# Substitutions in a minibinder against a Platynereis dumerilii globin

The binder covered a mostly helical surface of the extracellular globin from Platynereis dumerilii, where nonpolar side chains lie among charged and polar ones. The starting design, an 83-residue minibinder, met this surface with its first two helices.

Target sequence: MNGITVFLILAMASASLADDCTQLDMIKVKHQWAEVYGVESNRQEFGLAVFKRFFVIHPDRSLFVNVHGDNVYSPEFQAHVARVLAGVDILISSMDQEAIFKAAQKHYADFHKSKFGEVPLVEFGTAMRDVLPKYVGLRNYDNDSWSRCYAYITSKVE

Starting binder sequence: SRRARDESMRRVLLAFADEAEAAARLGDPDLVESTLELLEKVFAITREQGSRFAPVRRSMIAAYRRDGVLSKDEIRRLKREAL

Folding the sequences together gives this model.
């Protein structure tokens, strides 16, 4: 088995993931997200939990120096968390509104590329999916739908 | 349905209100400019879809002005796309 064969299989799987966020997946993700983000008292706690988990997975905090990423309880970092969640909310809310979604998706990809270069979006997605079940409920959380739609949301960033 | 699609669009427009507020709180001029550029595109897109979203766009501009989230020049810039 050679590297060319493995590469082609991975490329096909990657393309399939980008195309597999179905209308049903979008409905599930939007509904479950509303249970997290639509409850204002949950936003700060959820966002903090996601970033705490993210920093376990991705310990290099150099991207967050300007928002005091060494202290996740700082006002600056909490403002950054709110900004990140607002961006996630825009992308989830607009997934089924193609013109808006594509404009937002490209905008965030261009902004991240110009400011940060490579952003650890895979690790962030993992952190978010690790935390979501606590807020959505273990019985309700649909990891496959979230994985497919996260890949769709971030497909332009790479 | 049209009603569901319109409600989804209103929800999307309200999500941008949260982003603009968050960007202003960080005090980063590049983030504020980035947010304005996206808002202008989204306002133009919703304007092309019909007049029914104009009240939401006006309400967002009024809230930004009231809360001091955006400067007078930034508000004027958004009005060009909203109205």
């Amino acid at each position: 088995m050679n590297g060319i064969t493995v590469f082609l299989i991975l490329a096909m799987a990657s393309a399939s993931l980008a195309d597999d966020c179905t209308q049903l997946d979008m409905i599930k993700v939007k509904h479950q997200w509303a249970e997290v983000y639509g409850v204002e008292s949950n936003r700060q706690e959820f966002g903090l939990a996601v970033f705490k988990r993210f920093f376990v997975i991705h310990p290099d905090r150099s991207l967050f120096v300007n928002v005091h990423g060494d202290n996740v309880y700082s006002p600056e970092f909490q403002a950054h968390v709110a900004r990140v969640l607002a961006g996630v909310d825009i992308l989830i809310s607009s997934m089924d509104q193609e013109a808006i979604f594509k404009a937002a998706q490209k905008h965030y990809a261009d902004f991240h590329k110009s400011k940060f270069g490579e952003v650890p979006l895979v690790e962030f997605g993992t952190a978010m999916r690790d935390v979501l079940p606590k807020y959505v409920g273990l019985r309700n959380y649909d990891n496959d739908s979230w994985s497919r739609c996260y890949a769709y949301i971030t497909s332009k960033v790479e | 349905s049209r009603r569901a699609r319109d409600e989804s669009m209103r929800r999307v427009l309200l999500a941008f209100a949260d982003e603009a507020e968050a960007a202003a709180r960080l005090g980063d001029p590049d983030l504020v400019e980035s947010t304005l550029e996206l808002l202008e595109k989204v306002f133009a897109i919703t304007r092309e879809q019909g007049s029914r979203f104009a009240p939401v766009r006006r309400s967002m501009i009024a809230a930004y002005r009231r809360d001091g989230v955006l400067s007078k020049d930034e508000i004027r810039r958004l009005k060009r796309e909203a109205l």

Each mutant was made from the running best and compared with it. All structures and binding outcomes were predicted, with no experimental measurements behind them.

## Glu19→Gln

Here Glu19→Gln was examined, and predicted binding was diminished by it. In helix 1, the binder's Glu19 had formed a salt bridge with target Arg83 and a hydrogen bond with Tyr108. Glutamine kept the hydrogen bond but lost Arg83, suggesting that the charge was useful in this setting. The starting design was retained.

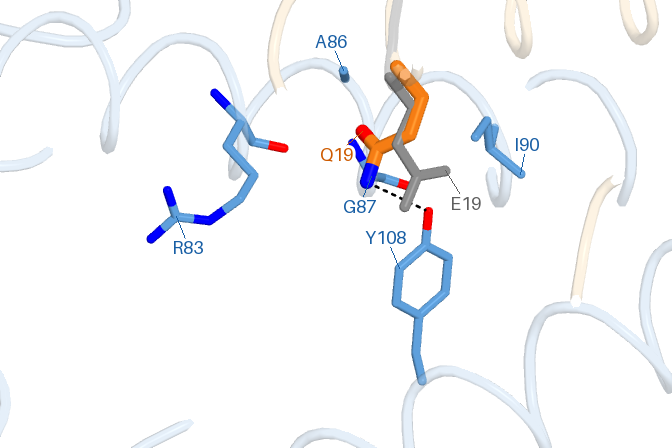
Glu19→Gln near target Arg83, Ile90 and Tyr108, with the old side chain gray, the new one orange and target residues blue. These views use one predicted model apiece and draw its polar contacts as dashes; the discussion ignores those that don't recur across predictions.

## Asp18→Ile

Put simply, Asp18→Ile was predicted to leave the binder sticking much as before. Aspartate had hydrogen-bonded to target Tyr37 and paired with Arg43, but also lay near the like charge of Asp89. Isoleucine simply rested against Arg43, so relief from repulsion may have offset the lost polar bonds. It was not adopted.

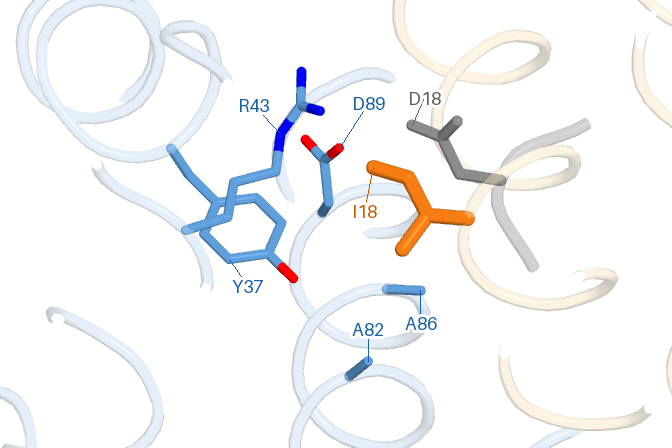
Asp18→Ile beside target Tyr37, Arg43 and Asp89.

## Glu37→Gln

As a variant of the running best, Glu37→Gln was a stronger predicted binder. Both side chains, in helix 2, only grazed target His107. Nearby, the binder's Lys41 gained a hydrogen bond to His107, while its Ser8 and Met9 lost contacts. Removing the negative charge may have freed Lys41 to face the target. This mutant became the running best.

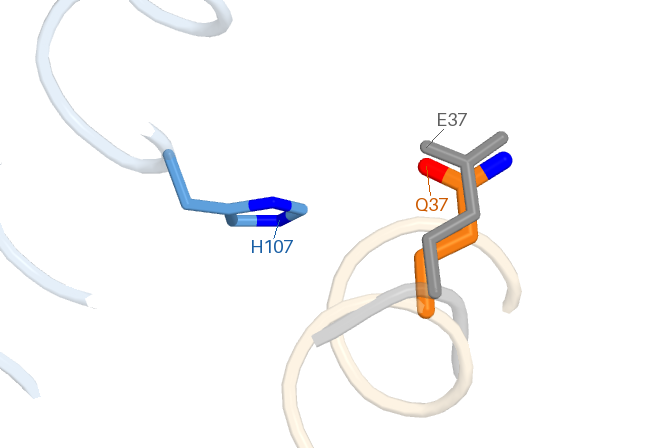
Glu37→Gln next to target His107.

## Arg11→Lys + Leu38→His + Lys72→Tyr

When Arg11→Lys + Leu38→His + Lys72→Tyr was examined, modelled binding was diminished. Binder position 11 remained marginal, and Tyr72 removed a positive charge from near target Arg43. His38 met the same target residues as leucine had: Ala104, His107 and Tyr108. A more polar ring may suit that site poorly, but its effect was not isolated. The set was dropped.

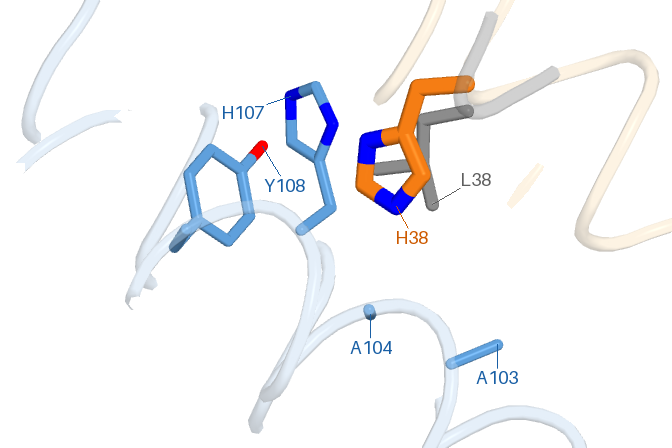
Leu38→His among target Ala103, Ala104, His107 and Tyr108.

## Ala22→Phe

In short, Ala22→Phe made the binder stick far less tightly in the prediction. Alanine had nestled against target Ala82 and Arg83, whereas phenylalanine kept only Ala82. Further along helix 1, the binder's Ala15 lost its packing and Asp18 its hydrogen bond to target Tyr37. The ring was probably too bulky to let the helix sit close, and it was rejected.

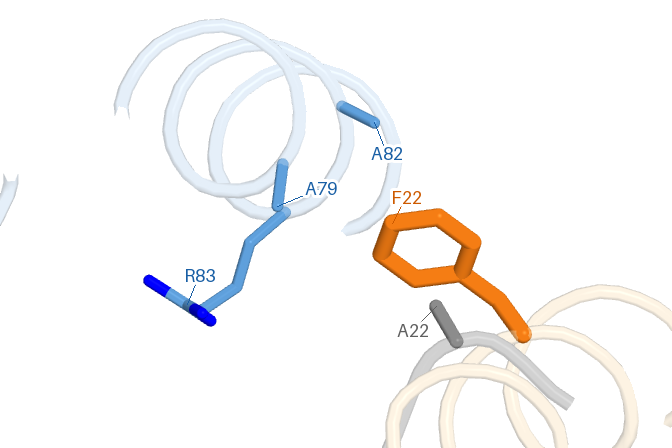
Ala22→Phe near target Ala79, Ala82 and Arg83, with the old binder laid onto the new pose.

## Val12→Leu

Relative to the running best, Val12→Leu was a weaker predicted binder. Valine had lain against target Ser93 and Ser94, and leucine reached Gln97 and Ile100 as well. However, the binder's Ala15, a turn away, lost contact with target Asp89 and Ile90. The longer side chain may have gained its reach at the expense of neighboring fit. Valine was kept.

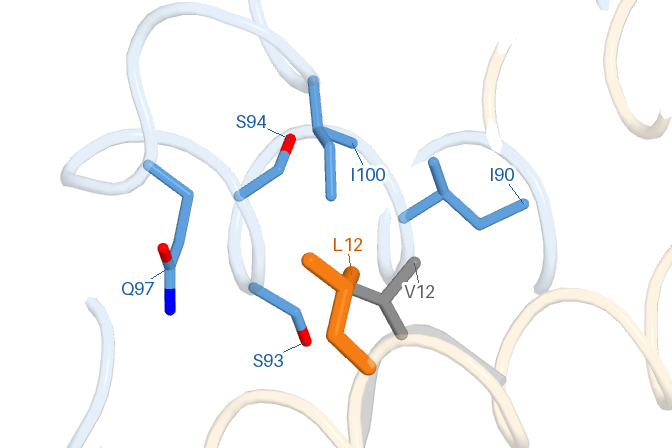
Val12→Leu near target Ser93, Ser94, Gln97 and Ile100.

## Ala15→Gly

Ala15→Gly was examined next, and computed binding was enhanced by it. The alanine methyl group had pressed on target Asp89 and Ile90, while glycine only brushed these residues and Ala86. No new contact explained the gain, although helix 1 may have had little room at this point. Gly15 joined Gln37 in the running best.

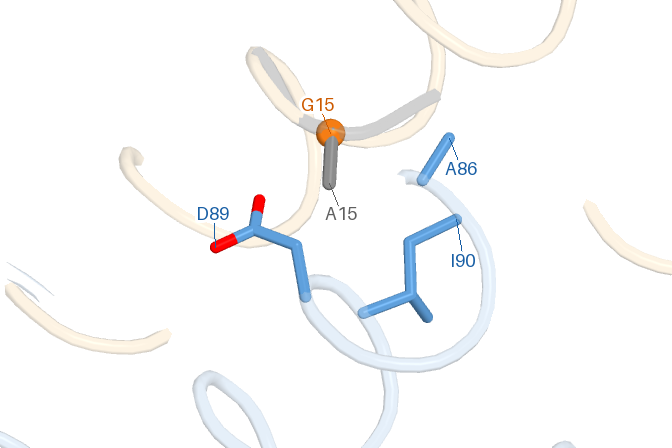
Ala15→Gly opposite target Ala86, Asp89 and Ile90.

## Met9→Phe + Ala23→Val + Arg57→Tyr

Put simply, Met9→Phe + Ala23→Val + Arg57→Tyr was predicted to make the binder stick more tightly. Phe9 packed against target Ile100, which methionine had scarcely reached. Val23 made light contact with target Arg83, and position 57, in helix 3, had no stable target contact before or after. The binder's Ser8 also switched its hydrogen bond from target Asp96 to the backbone of Ser93. Better nonpolar packing was a plausible contributor, but no single substitution could be credited. All three were carried forward.

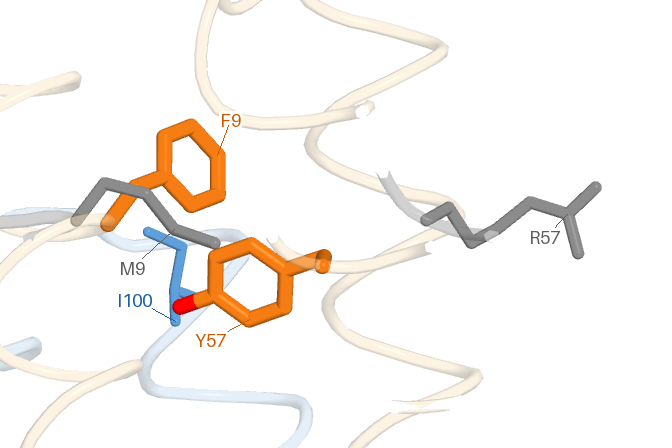
Met9→Phe and Arg57→Tyr, shown with target Ile100.

## Gly15→His

As a variant of the running best, Gly15→His was a far weaker predicted binder. Where glycine had made little contact, histidine hydrogen-bonded to target Asp89 and Ser93 and leaned on Ile90. Meanwhile, the binder's Ser8 lost its hydrogen bond and Val12 lost its packing on target Ser93 and Ser94. The ring apparently wedged that stretch of helix away, outweighing its own new bonds. Glycine was retained.

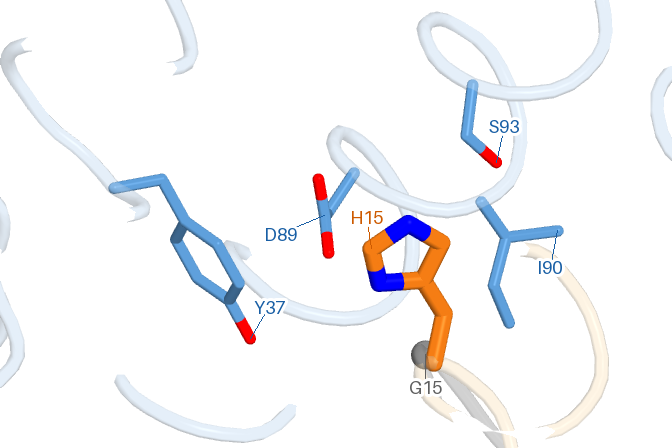
Gly15→His among target Tyr37, Asp89, Ile90 and Ser93.

## Ser34→Asn

Here Ser34→Asn was examined, and predicted binding was essentially unaffected. In helix 2, serine had hydrogen-bonded to target His107 and packed against Phe111. Asparagine preserved these interactions and added a hydrogen bond to Arg83. The extra bond may only have repaid the cost of taking a polar group out of water. Serine stayed.

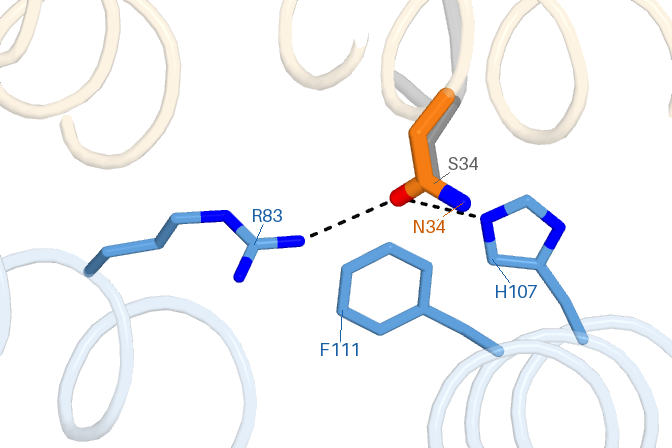
Ser34→Asn with target Arg83, His107 and Phe111.

## Gly15→Ala + Glu19→Gln + Ser34→Asp

Taken together, Gly15→Ala + Glu19→Gln + Ser34→Asp left the binder sticking about as before in the model. Ala15 again packed on target Asp89 and Ile90. Gln19 kept the bond to target Tyr108 and added one to the Arg83 backbone, while Asp34 held His107 and formed a salt bridge with Arg83.

Ala15 and Gln19 had each been the poorer option earlier, so Asp34 may have compensated. The background had also changed, as the binder's Glu19 no longer paired with target Arg83. The set was not adopted.

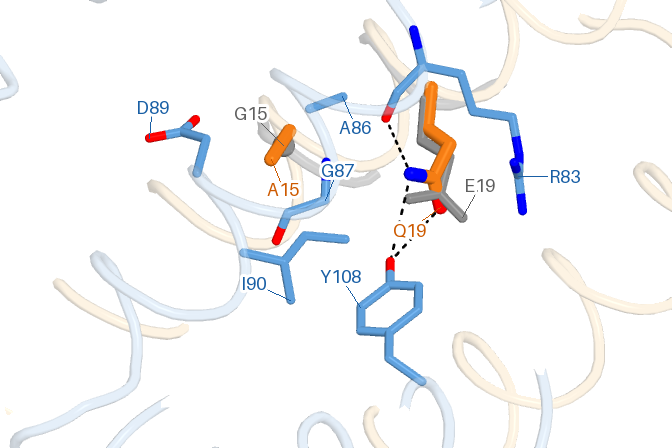
Glu19→Gln and Gly15→Ala near target Arg83, Asp89, Ile90 and Tyr108.

## Arg11→Gln + Val12→Glu + Leu38→Phe

Compared with the running best, Arg11→Gln + Val12→Glu + Leu38→Phe was a much weaker predicted binder. Binder position 11 stayed peripheral. Glu12 brought an unpaired charge against target Ser93, Ser94 and Ile100, and Phe38 reached Ile90 and Ala103 but lost Tyr108. The binder's Ser8 and Ser34 also lost backbone hydrogen bonds with the target. Buried charge or added bulk could have been responsible, and the set was discarded.

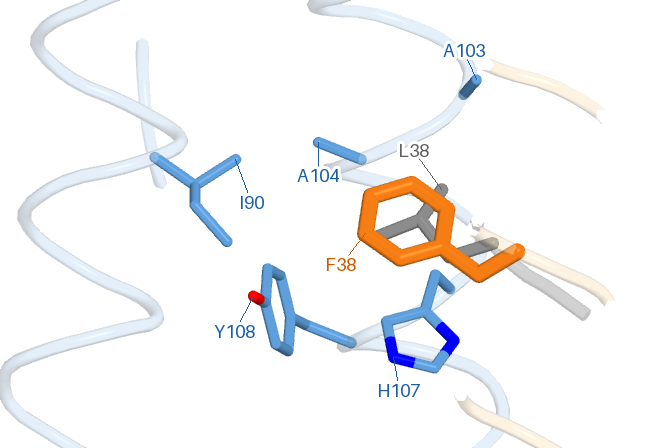
Leu38→Phe among target Ile90, Ala104, His107 and Tyr108.

## Val23→Glu

When Val23→Glu was examined, computed binding was about unchanged. Glutamate replaced a glancing contact with a salt bridge to target Arg83, and the binder's Leu31 and Thr35 gained hydrogen bonds to the same arginine. Such pairings compete with water, which may explain why they brought no clear benefit. Valine remained.

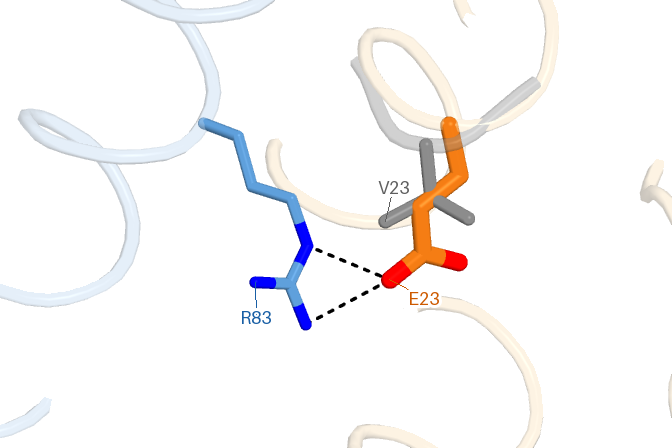
Val23→Glu beside target Arg83.

## Ser8→Ala + Phe9→Asn + Ala22→Ser

In short, Ser8→Ala + Phe9→Asn + Ala22→Ser was predicted to leave the binder sticking about as tightly. Ala8 still touched target Gln97 but gave up the hydrogen bond to Ser93, and Asn9 largely withdrew from Ile100. Ser22 kept alanine's contacts with target Ala82 and Arg83. This tolerance suggested that Phe9 was not essential and that a small polar residue fitted at position 22. The running best was unchanged.

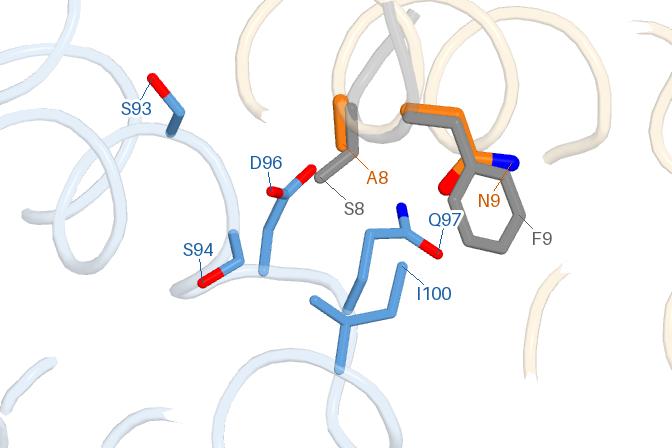
Ser8→Ala and Phe9→Asn near target Ser93, Gln97 and Ile100.

## Leu31→Met

As a variant of the running best, Leu31→Met was an about equally effective binder in the prediction. Leucine, early in helix 2, had touched target Arg83 and Phe111, and methionine kept only Phe111. The binder's Asp30 gained packing against target Lys115. Either nonpolar side chain seemed adequate beside the aromatic ring, and leucine was retained.

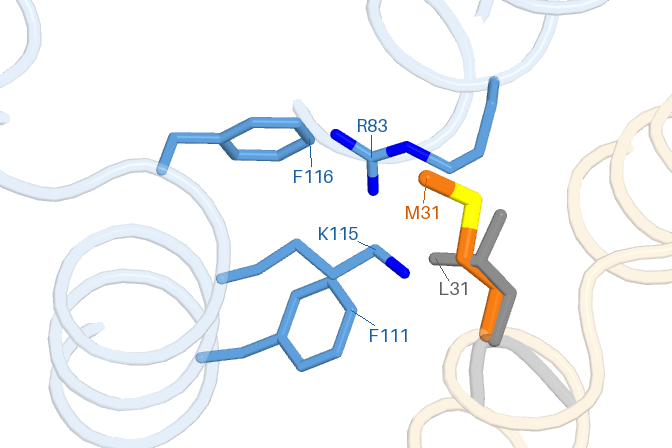
Leu31→Met with target Arg83, Phe111 and Lys115.

## Phe16→Leu + Ala22→Leu + Asp30→Asn

Here Phe16→Leu + Ala22→Leu + Asp30→Asn was examined, and predicted binding was diminished. Leu16 preserved the contact with target Ile90, but Asn30 forfeited the salt bridge to Lys115. As with phenylalanine earlier, leucine at position 22 lost target Arg83, and the binder's Asp18 lost target Tyr37. This again suggested crowding, although the other substitutions may have contributed. The set was not kept.

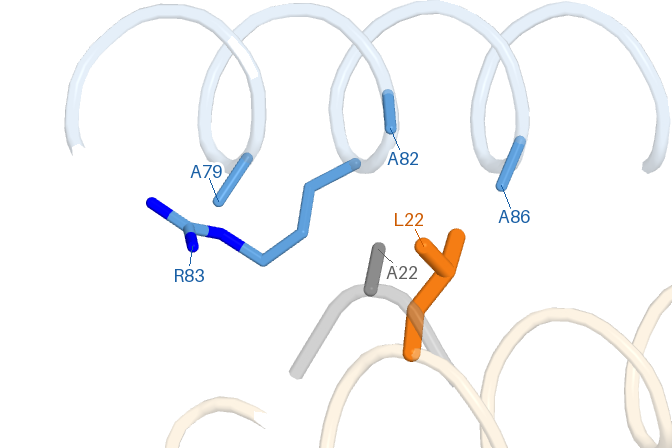
Ala22→Leu near target Ala79, Ala82, Arg83 and Ala86.

## Final design

The overall best carried Met9→Phe + Ala15→Gly + Ala23→Val + Glu37→Gln + Arg57→Tyr. Its predicted binding was far better than that of the starting design, and its interface was modelled with confidence.

Final binder sequence: SRRARDESFRRVLLGFADEAEAVARLGDPDLVESTLQLLEKVFAITREQGSRFAPVYRSMIAAYRRDGVLSKDEIRRLKREAL

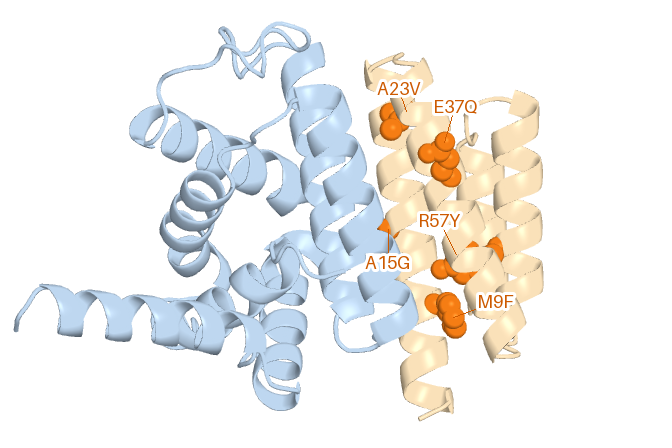
The final complex, with the target pale blue, the binder pale orange and side chains that differ from the start as orange spheres.

## What the target wants from a binder

The predictions favored a close-fitting helix 1, with glycine at binder position 15 opposite target Asp89 and Ile90, a small residue at 22 against Ala82 and Arg83, and valine at 12 over Ser93 and Ser94. Nonpolar binder residues carried much of the remaining interface: Phe16 on target Ile90, Leu26 near Ala79, leucine or methionine at 31 on Phe111, and Leu38 against Ala104, His107 and Tyr108. The binder's Val42 and Ile45, never varied, covered target Ile100 alongside the apparently replaceable Phe9.

Among polar positions, the predictions favored neutral glutamine over glutamate at binder position 37 and accepted several small hydrogen-bonding residues at 34, facing target His107. Binder Glu19 bonded to target Tyr108 and outperformed glutamine when changed alone, while binder Asp28 and Asp30 paired with target Lys115. Extra bonds to target Arg83 brought no clear predicted gain.

The main thing to avoid was bulk at binder positions 12, 15 and 22, where even added contacts came with losses nearby and weaker predicted binding. Rings at position 38 were also suspect, though they were tested only in combination.